# Mutations in a minibinder against UPF0178 protein Clos_2709

The target was UPF0178 protein Clos_2709, with this sequence: MKILVDADGCPVKDIILKIAKKYHIKVVMVKNICHELHDDYAEIITVDQGRDVADITLINHTEKGDIVITQDYGVAAMALAKNAHAIHQNGWAYTDENIDELLMKRHMGQEIRRKHKKYTKIPKRTKEDDLQFERFLIHYLDENILKIRGHQDEI

The starting binder was: SLSPEYRRLIFEVLRHLYRKYEEKKRRAGGDSPELRAAFRMRARFFAEYNIPNFAEELLEEFLAEYQ

This is the structural model for those sequences.
């Protein structure tokens, strides 16, 4: 099991690295060539600029049971299709059930804005969002690590 | 235009959604217009999110190939 990060839009890279080091979990971060990212723990994969190049690279490195951190609903859907886990940077998990609702809500929100010519203000990310992500990821890893260790210890 | 690699990833998602639709058919004891409409809507919303200008054409291409 490893954690893969869509690094170009991820505000919680330091939190991911702190937690992954504690749990001895490999981290792969995918970034485009225009961004600087250095870390001694994570594997950094740099890709050329181009539509979807980072998504292709990230999902091609994703295996069953891996964890993908992303804010992009399309990337999350691709991770779920590979039987990987997908987590939003605000500290909640994508599921087959909620991804359909998220995509539908985005489509309907676009229709409402087009018809009413109204744009919803996007809230700024806060320190509370970071804490929620950290707490969620720790809880998620504890639950999955305990299940793995429980199976191995049954013999 | 859509790269072959990205098209392949989108089709993997469409196949995943199609398998979920087949599971729902088995649980319901058969197909229905409601189950077909739900699958097509979910597939369309995903395709529109990733390739908004050609989502319907790509979905019909997928359905032709998967059959």
């Amino acid at each position: 099991m490893k954690i893969l990060v869509d690094a170009d839009g991820c505000p919680v890279k330091d939190i991911i690295l702190k937690i992954a080091k504690k749990y001895h979990i490999k981290v792969v971060m995918v970034k485009n060539i225009c961004h600087e990212l250095h870390d001694d723990y994570a594997e950094i994969i740099t890709v050329d600029q181009g539509r979807d190049v980072a998504d292709i690279t990230l999902i091609n490195h994703t295996e069953k049971g891996d964890i993908v951190i992303t804010q992009d609903y399309g990337v999350a859907a691709m991770a779920l299709a590979k039987n990987a886990h997908a987590i939003h940077q605000n500290g909640w998990a994508y599921t087959d059930e909620n991804i359909d609702e998220l995509l539908m809500k985005r489509h309907m929100g676009q229709e409402i804005r087009r018809k009413h010519k109204k744009y919803t203000k996007i809230p700024k990310r806060t320190k509370e969002d970071d804490l929620q992500f950290e707490r969620f990821l720790i809880h998620y890893l504890d639950e999955n690590i305990l299940k793995i260790r429980g199976h191995q210890d049954e013999i | 235009s859509l790269s072959p690699e990205y098209r392949r990833l989108i089709f993997e998602v469409l196949r995943h959604l199609y398998r979920k639709y087949e599971e729902k058919k088995r649980r319901a004891g058969g197909d229905s217009p409601e189950l077909r409409a739900a699958f097509r809507m979910r597939a369309r919303f995903f395709a529109e999110y990733n390739i908004p200008n050609f989502a319907e054409e790509l979905l019909e291409e997928f359905l032709a190939e998967y059959q």

All structures and outcomes here were computed, and none was checked by experiment.

1. The first mutant had leucine in place of Phe45, on the binder's second helix, and aspartate in place of Asn53, in a loop. It ranked far better than the start and became the parent. Leucine kept the ring's contacts with target Met104 and His107 and added Leu103, perhaps fitting this largely nonpolar patch more easily. Binder Tyr6 also gained a hydrogen bond to target Asp55. Position 53 made no lasting contact either way, but neither mutation could be credited alone.

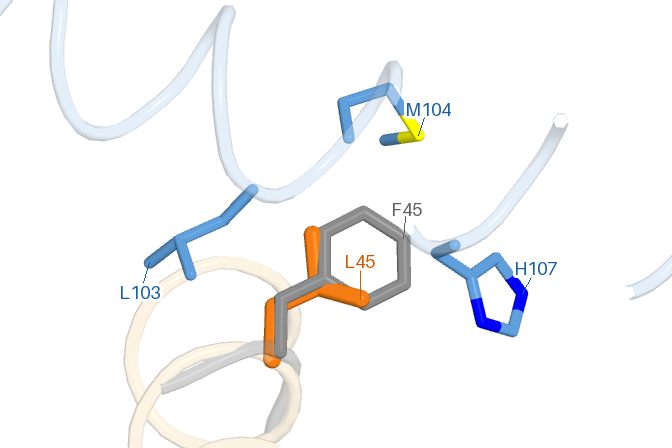
Leucine (orange) in place of binder Phe45 (gray), with target Leu103, Met104 and His107 in blue. Only one of the repeated predictions is pictured each time, with dashes for its possible hydrogen bonds; the text counts only contacts that most of the models share.

2. With methionine in place of Tyr6 on the binder's first helix and serine in place of Asn50 on its second, the ranking hardly moved, and the parent was kept. Methionine still lay against target Asp52 and Ile56 but lost Met78 and the hydrogen bond to Asp55. Position 50 only grazed the target with either residue. The tyrosine's hydrogen bond therefore seemed dispensable in this pairing.

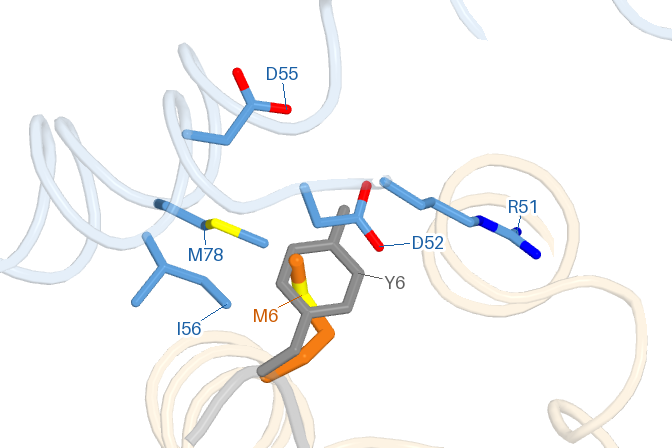
Methionine in place of binder Tyr6, with target Asp52, Asp55, Ile56 and Met78.

3. Threonine in place of Val13 and asparagine in place of Lys20, both on the binder's first helix, were predicted to weaken binding greatly. Valine had rested on target Ala77 and Met78, whereas threonine touched Ala77 and Ala81, bringing a hydroxyl to a nonpolar surface. Asparagine traded a salt bridge with target Asp96 for a hydrogen bond. Either change could have contributed, and both were dropped.

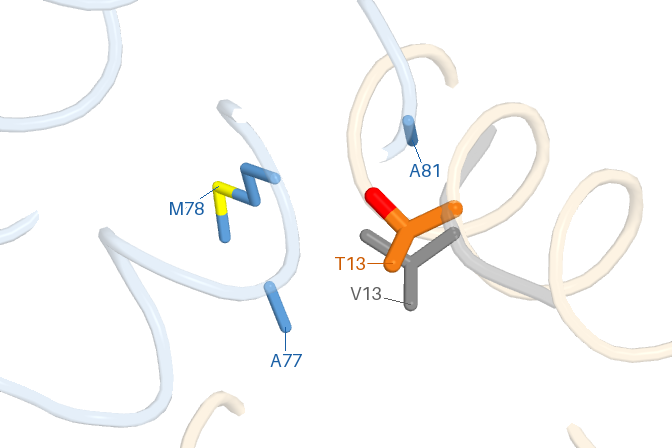
Threonine in place of binder Val13, with target Ala77, Met78 and Ala81.

4. Next the binder received arginine in place of Tyr6 and, on the second helix, leucine in place of Phe46. This mutant ranked far worse. It could not be placed reliably on the target, so its contacts were unknown. The parent's tyrosine had covered target Ile56 and Met78, and its phenylalanine Gly74 and Ala77, so removing both rings probably cost too much hydrophobic packing.

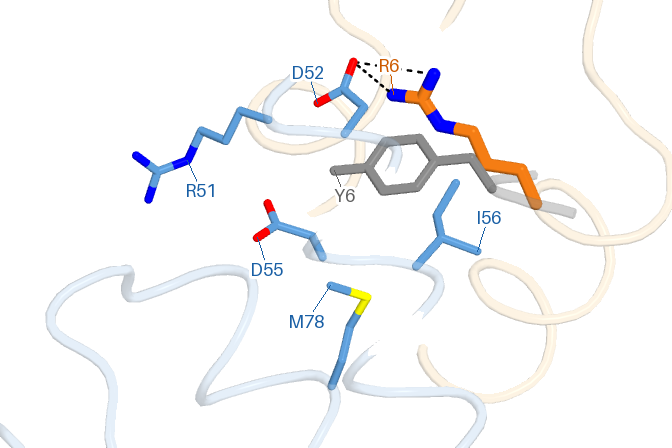
Arginine in place of binder Tyr6, with target Asp52, Asp55, Ile56 and Met78.

5. Alanine in place of Ile10 on the binder's first helix, with tyrosine in place of Met41 on its second, made the modelled interface deteriorate sharply. Methionine had sat against target Met104, which the more rigid tyrosine only brushed, and binder Tyr49 lost contact with target Asp72. Position 10 scarcely reached target Met78 before or after, though the isoleucine may have supported the binder's own fold.

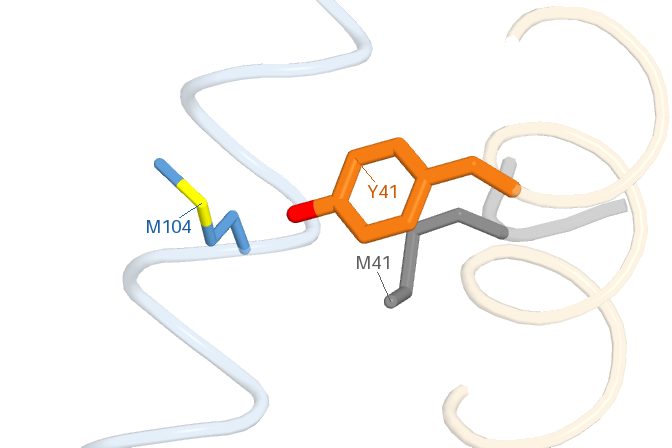
Tyrosine in place of binder Met41, with target Met104.

6. Lysine in place of Tyr49 and isoleucine in place of Asn50, on the binder's second helix, were predicted to destabilize the complex severely. Tyrosine had contacted target Asp72, Tyr73, Gly74, Leu103 and Arg106 and hydrogen-bonded to the Tyr73 backbone. Lysine still touched target Tyr73 and formed a salt bridge with Asp72, but sat near the positive Arg51. Lost packing and charge repulsion likely outweighed that bridge and isoleucine's closer contact with target Met78.

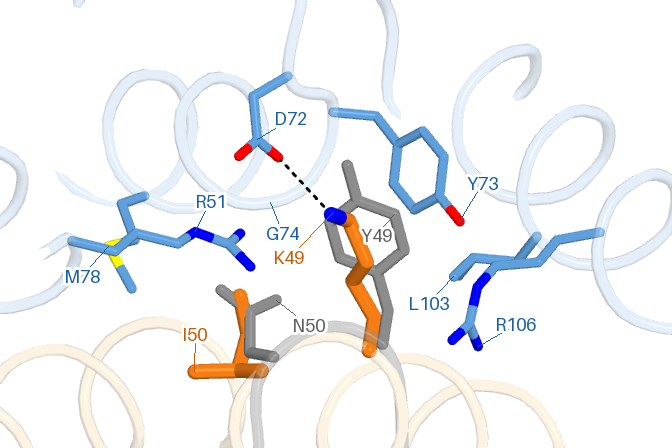
Lysine and isoleucine in place of binder Tyr49 and Asn50, with target Arg51, Asp72, Tyr73 and Met78.

7. A binder with alanine in place of Lys20 and lysine in place of Arg42 ranked level with the parent, which was retained. On the second helix, lysine preserved arginine's salt bridge with target Asp100. Alanine gave up the bridge to target Asp96 with no net penalty, suggesting that this charge pair contributed little.

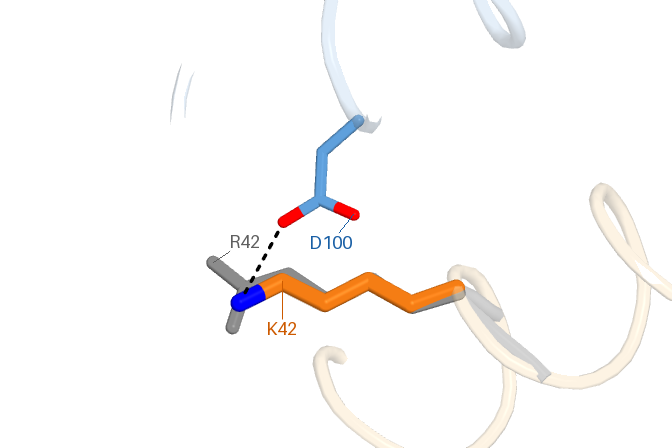
Lysine in place of binder Arg42, with target Asp100.

8. With arginine in place of Lys20 and alanine in place of Tyr49, the binder ranked far worse. Arginine paired with both Asp96 and Glu97 of the target, while alanine kept only target Tyr73 from the tyrosine's broad footprint. An extra salt bridge apparently could not make up for the missing ring.

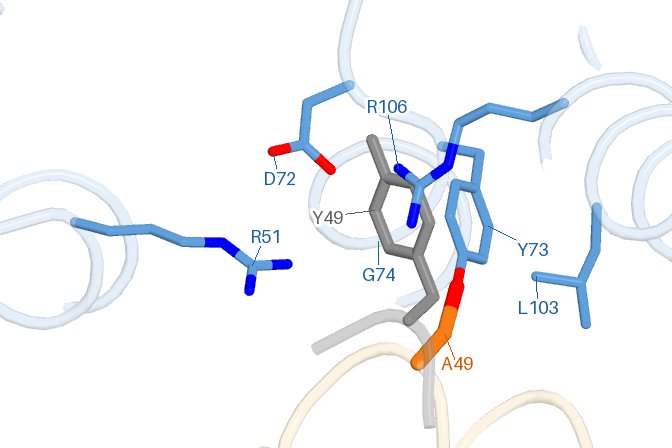
Alanine in place of binder Tyr49, with target Asp72, Tyr73, Gly74, Leu103 and Arg106.

9. Tyrosine in place of Glu12 and alanine in place of Lys20, on the binder's first helix, were predicted to weaken binding substantially. Tyrosine settled against target Ala81 and Lys82, which glutamate had only skimmed, while binder His16 lost packing with target Asp96 and binder Phe46 with target Gly74. Alanine again removed a salt bridge, but mutant 7 had tolerated that. Suspicion thus fell on the tyrosine, possibly because it took away a negative charge near target Lys82.

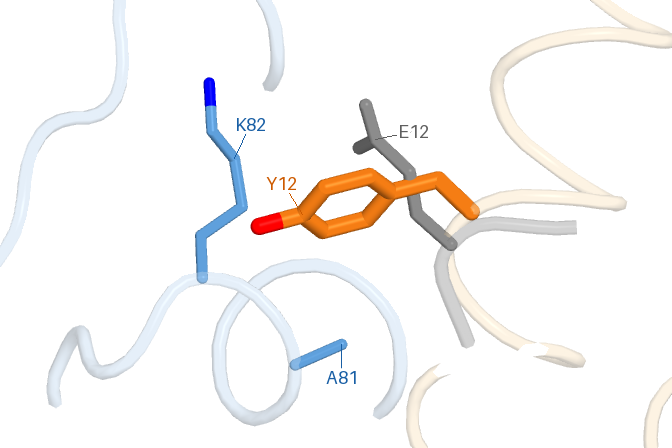
Tyrosine in place of binder Glu12, with target Ala81 and Lys82.

10. The binder's first helix then took isoleucine in place of Val13 and tyrosine in place of Leu17. The modelled interface improved, making this the parent. Isoleucine kept target Met78 and exchanged Ala77 for Ala81, while tyrosine lightly touched both alanines where leucine had made no stable contact. Binder Glu12 gained a salt bridge with target Lys82, and binder His16 moved its hydrogen bond from target Asp96 to the Ala81 backbone. Fuller coverage of this nonpolar patch may have helped, though the mutations were not tested separately.

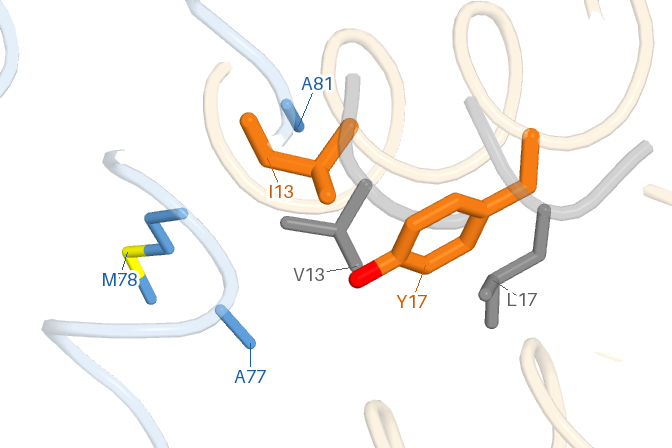
Isoleucine and tyrosine in place of binder Val13 and Leu17, with target Ala77, Met78 and Ala81.

11. Alanine in place of Tyr49, with glutamate in place of Pro52 in a binder loop, ranked worse than the new parent. Alanine made a backbone hydrogen bond to target Arg106 but lost the ring's contacts with Tyr73, Gly74 and Leu103. Salt bridges from binder Glu12 and Arg42 to target Lys82 and Asp96 also disappeared. Position 52 had no persistent contact, so the missing ring was again the likelier cause.

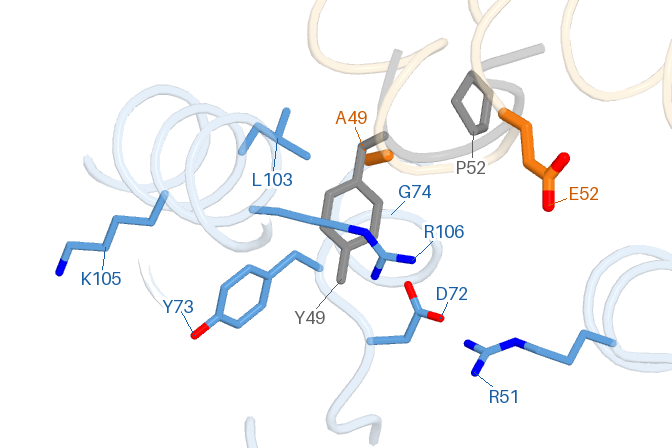
Alanine and glutamate in place of binder Tyr49 and Pro52, with target Tyr73, Gly74, Leu103 and Arg106.

12. Valine in place of Tyr6 and glutamate in place of Tyr49 in the binder were predicted to destabilize the complex greatly. No dependable bound arrangement emerged, leaving no new contacts to inspect. The parent's rings had covered separate target patches, around Ile56 and Tyr73, and a short branched side chain and an acid presumably could not replace them.

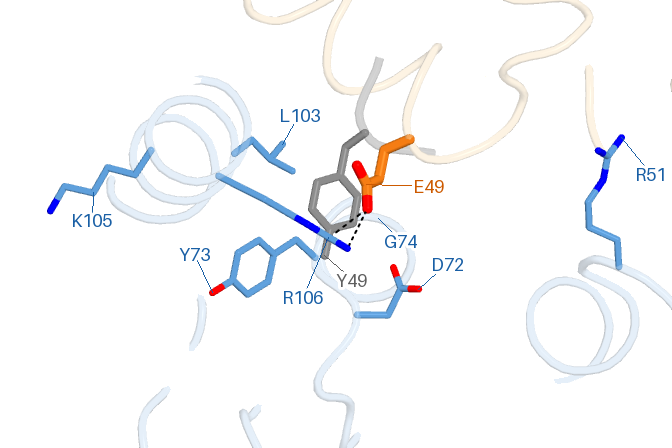
Glutamate in place of binder Tyr49, with target Asp72, Tyr73, Gly74 and Leu103.

13. The binder carrying arginine in place of Tyr6 and alanine in place of Glu12 ranked far worse. Its position on the target was uncertain too. Alanine could not keep the salt bridge to target Lys82, and arginine may have suited target Ile56 and Met78 poorly despite the aspartates nearby. As in mutant 4, arginine's own effect was not isolated.

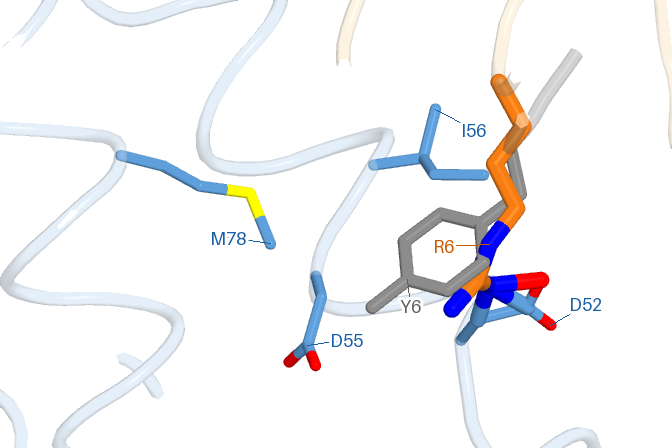
Arginine in place of binder Tyr6, with target Asp52, Asp55, Ile56 and Met78.

14. When the binder had leucine in place of Tyr6 and threonine in place of Ile13, the modelled interface deteriorated badly. Both positions lost target Met78, and the hydrogen bond to target Asp55 went too. Leucine kept the same contacts as the methionine tolerated in mutant 2, which pointed tentatively to the polar threonine, or to uncovering target Met78 at both positions together.

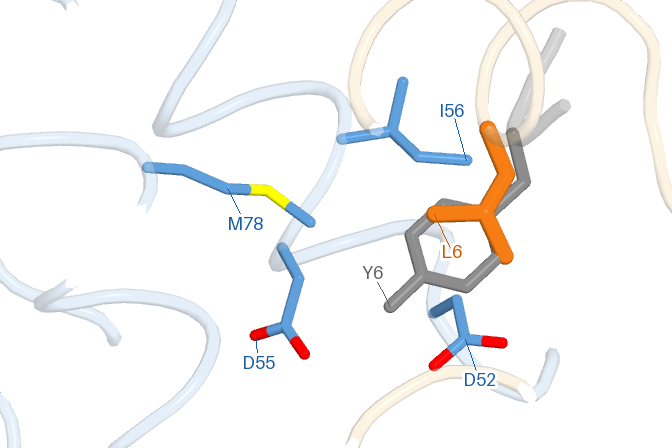
Leucine in place of binder Tyr6, with target Asp52, Asp55, Ile56 and Met78.

15. Aspartate in place of Tyr17, with tyrosine in place of Glu48 on the binder's second helix, was predicted to weaken binding sharply. Direct contacts explained little, since position 17 stayed marginal and position 48 never engaged steadily. Elsewhere, binder Tyr6 lost its hydrogen bond to target Asp55 and binder Glu12 its bridge to target Lys82. Aspartate, a poor helix former, may have unsettled the first helix.

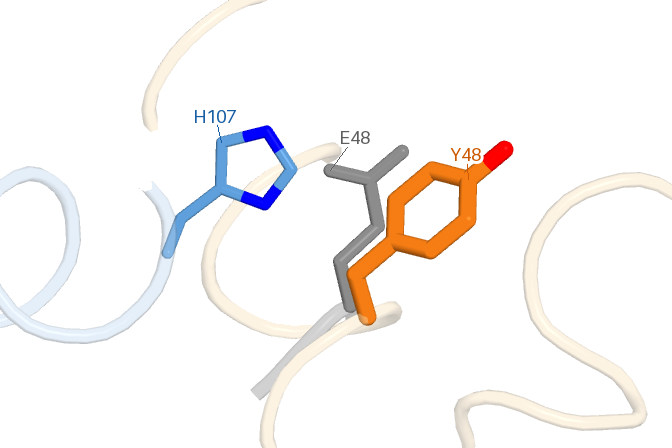
Tyrosine in place of binder Glu48, with target His107.

16. With arginine in place of Lys20 and valine in place of Asn50, the binder ranked better, and both mutations were kept. Arginine maintained the salt bridge with target Asp96. Valine met target Gly74 and Met78 as asparagine had, but plausibly suited their nonpolar surface better. Binder Tyr49 also gained contact with target Arg51 and recovered its hydrogen bond to the target's Tyr73 backbone. Each mutation's share remained unresolved.

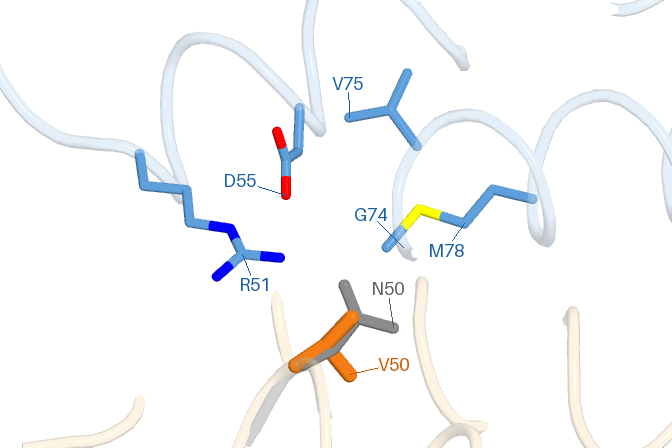
Valine in place of binder Asn50, with target Arg51, Gly74 and Met78.

Mutant 16 was the best design overall and ranked far better than the start. It combined the mutations of mutants 1, 10 and 16: SLSPEYRRLIFEILRHYYRRYEEKKRRAGGDSPELRAAFRMRARLFAEYVIPDFAEELLEEFLAEYQ

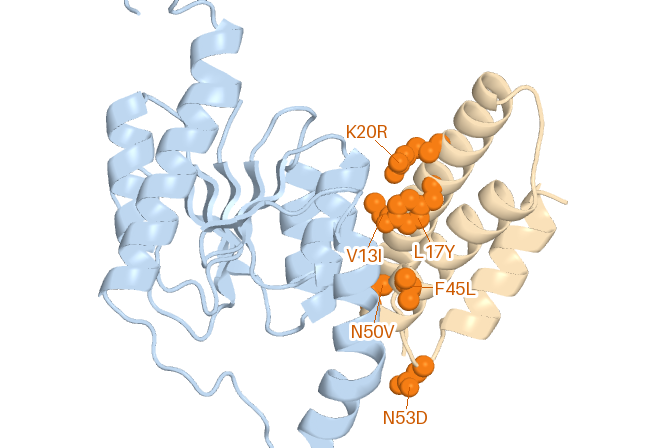
The final complex, with the target pale blue, the binder pale orange and side chains that differ from the start as orange spheres.

The predictions favored a binder that covered the target's nonpolar surface around Met78 and Leu103. Binder Leu9, Ile13, Phe46 and Val50 surrounded the former with hydrophobic side chains, while Leu45 and the broad ring of Tyr49 met the latter. Binder position 6 suited tyrosine, against target Asp55, Ile56 and Met78, although methionine was tolerated in one pairing.

Around that core, the preferred designs had complementary charges: an acid at binder position 12 for target Lys82, a base at 42 for target Asp100, and a seemingly less important base at 20 for target Asp96. Judging from paired mutations only, the binder changes to avoid were replacing Tyr49 with a small or charged residue, arginine at 6, threonine at 13 and removing Glu12. Added salt bridges did not rescue mutants that had lost the ring at position 49.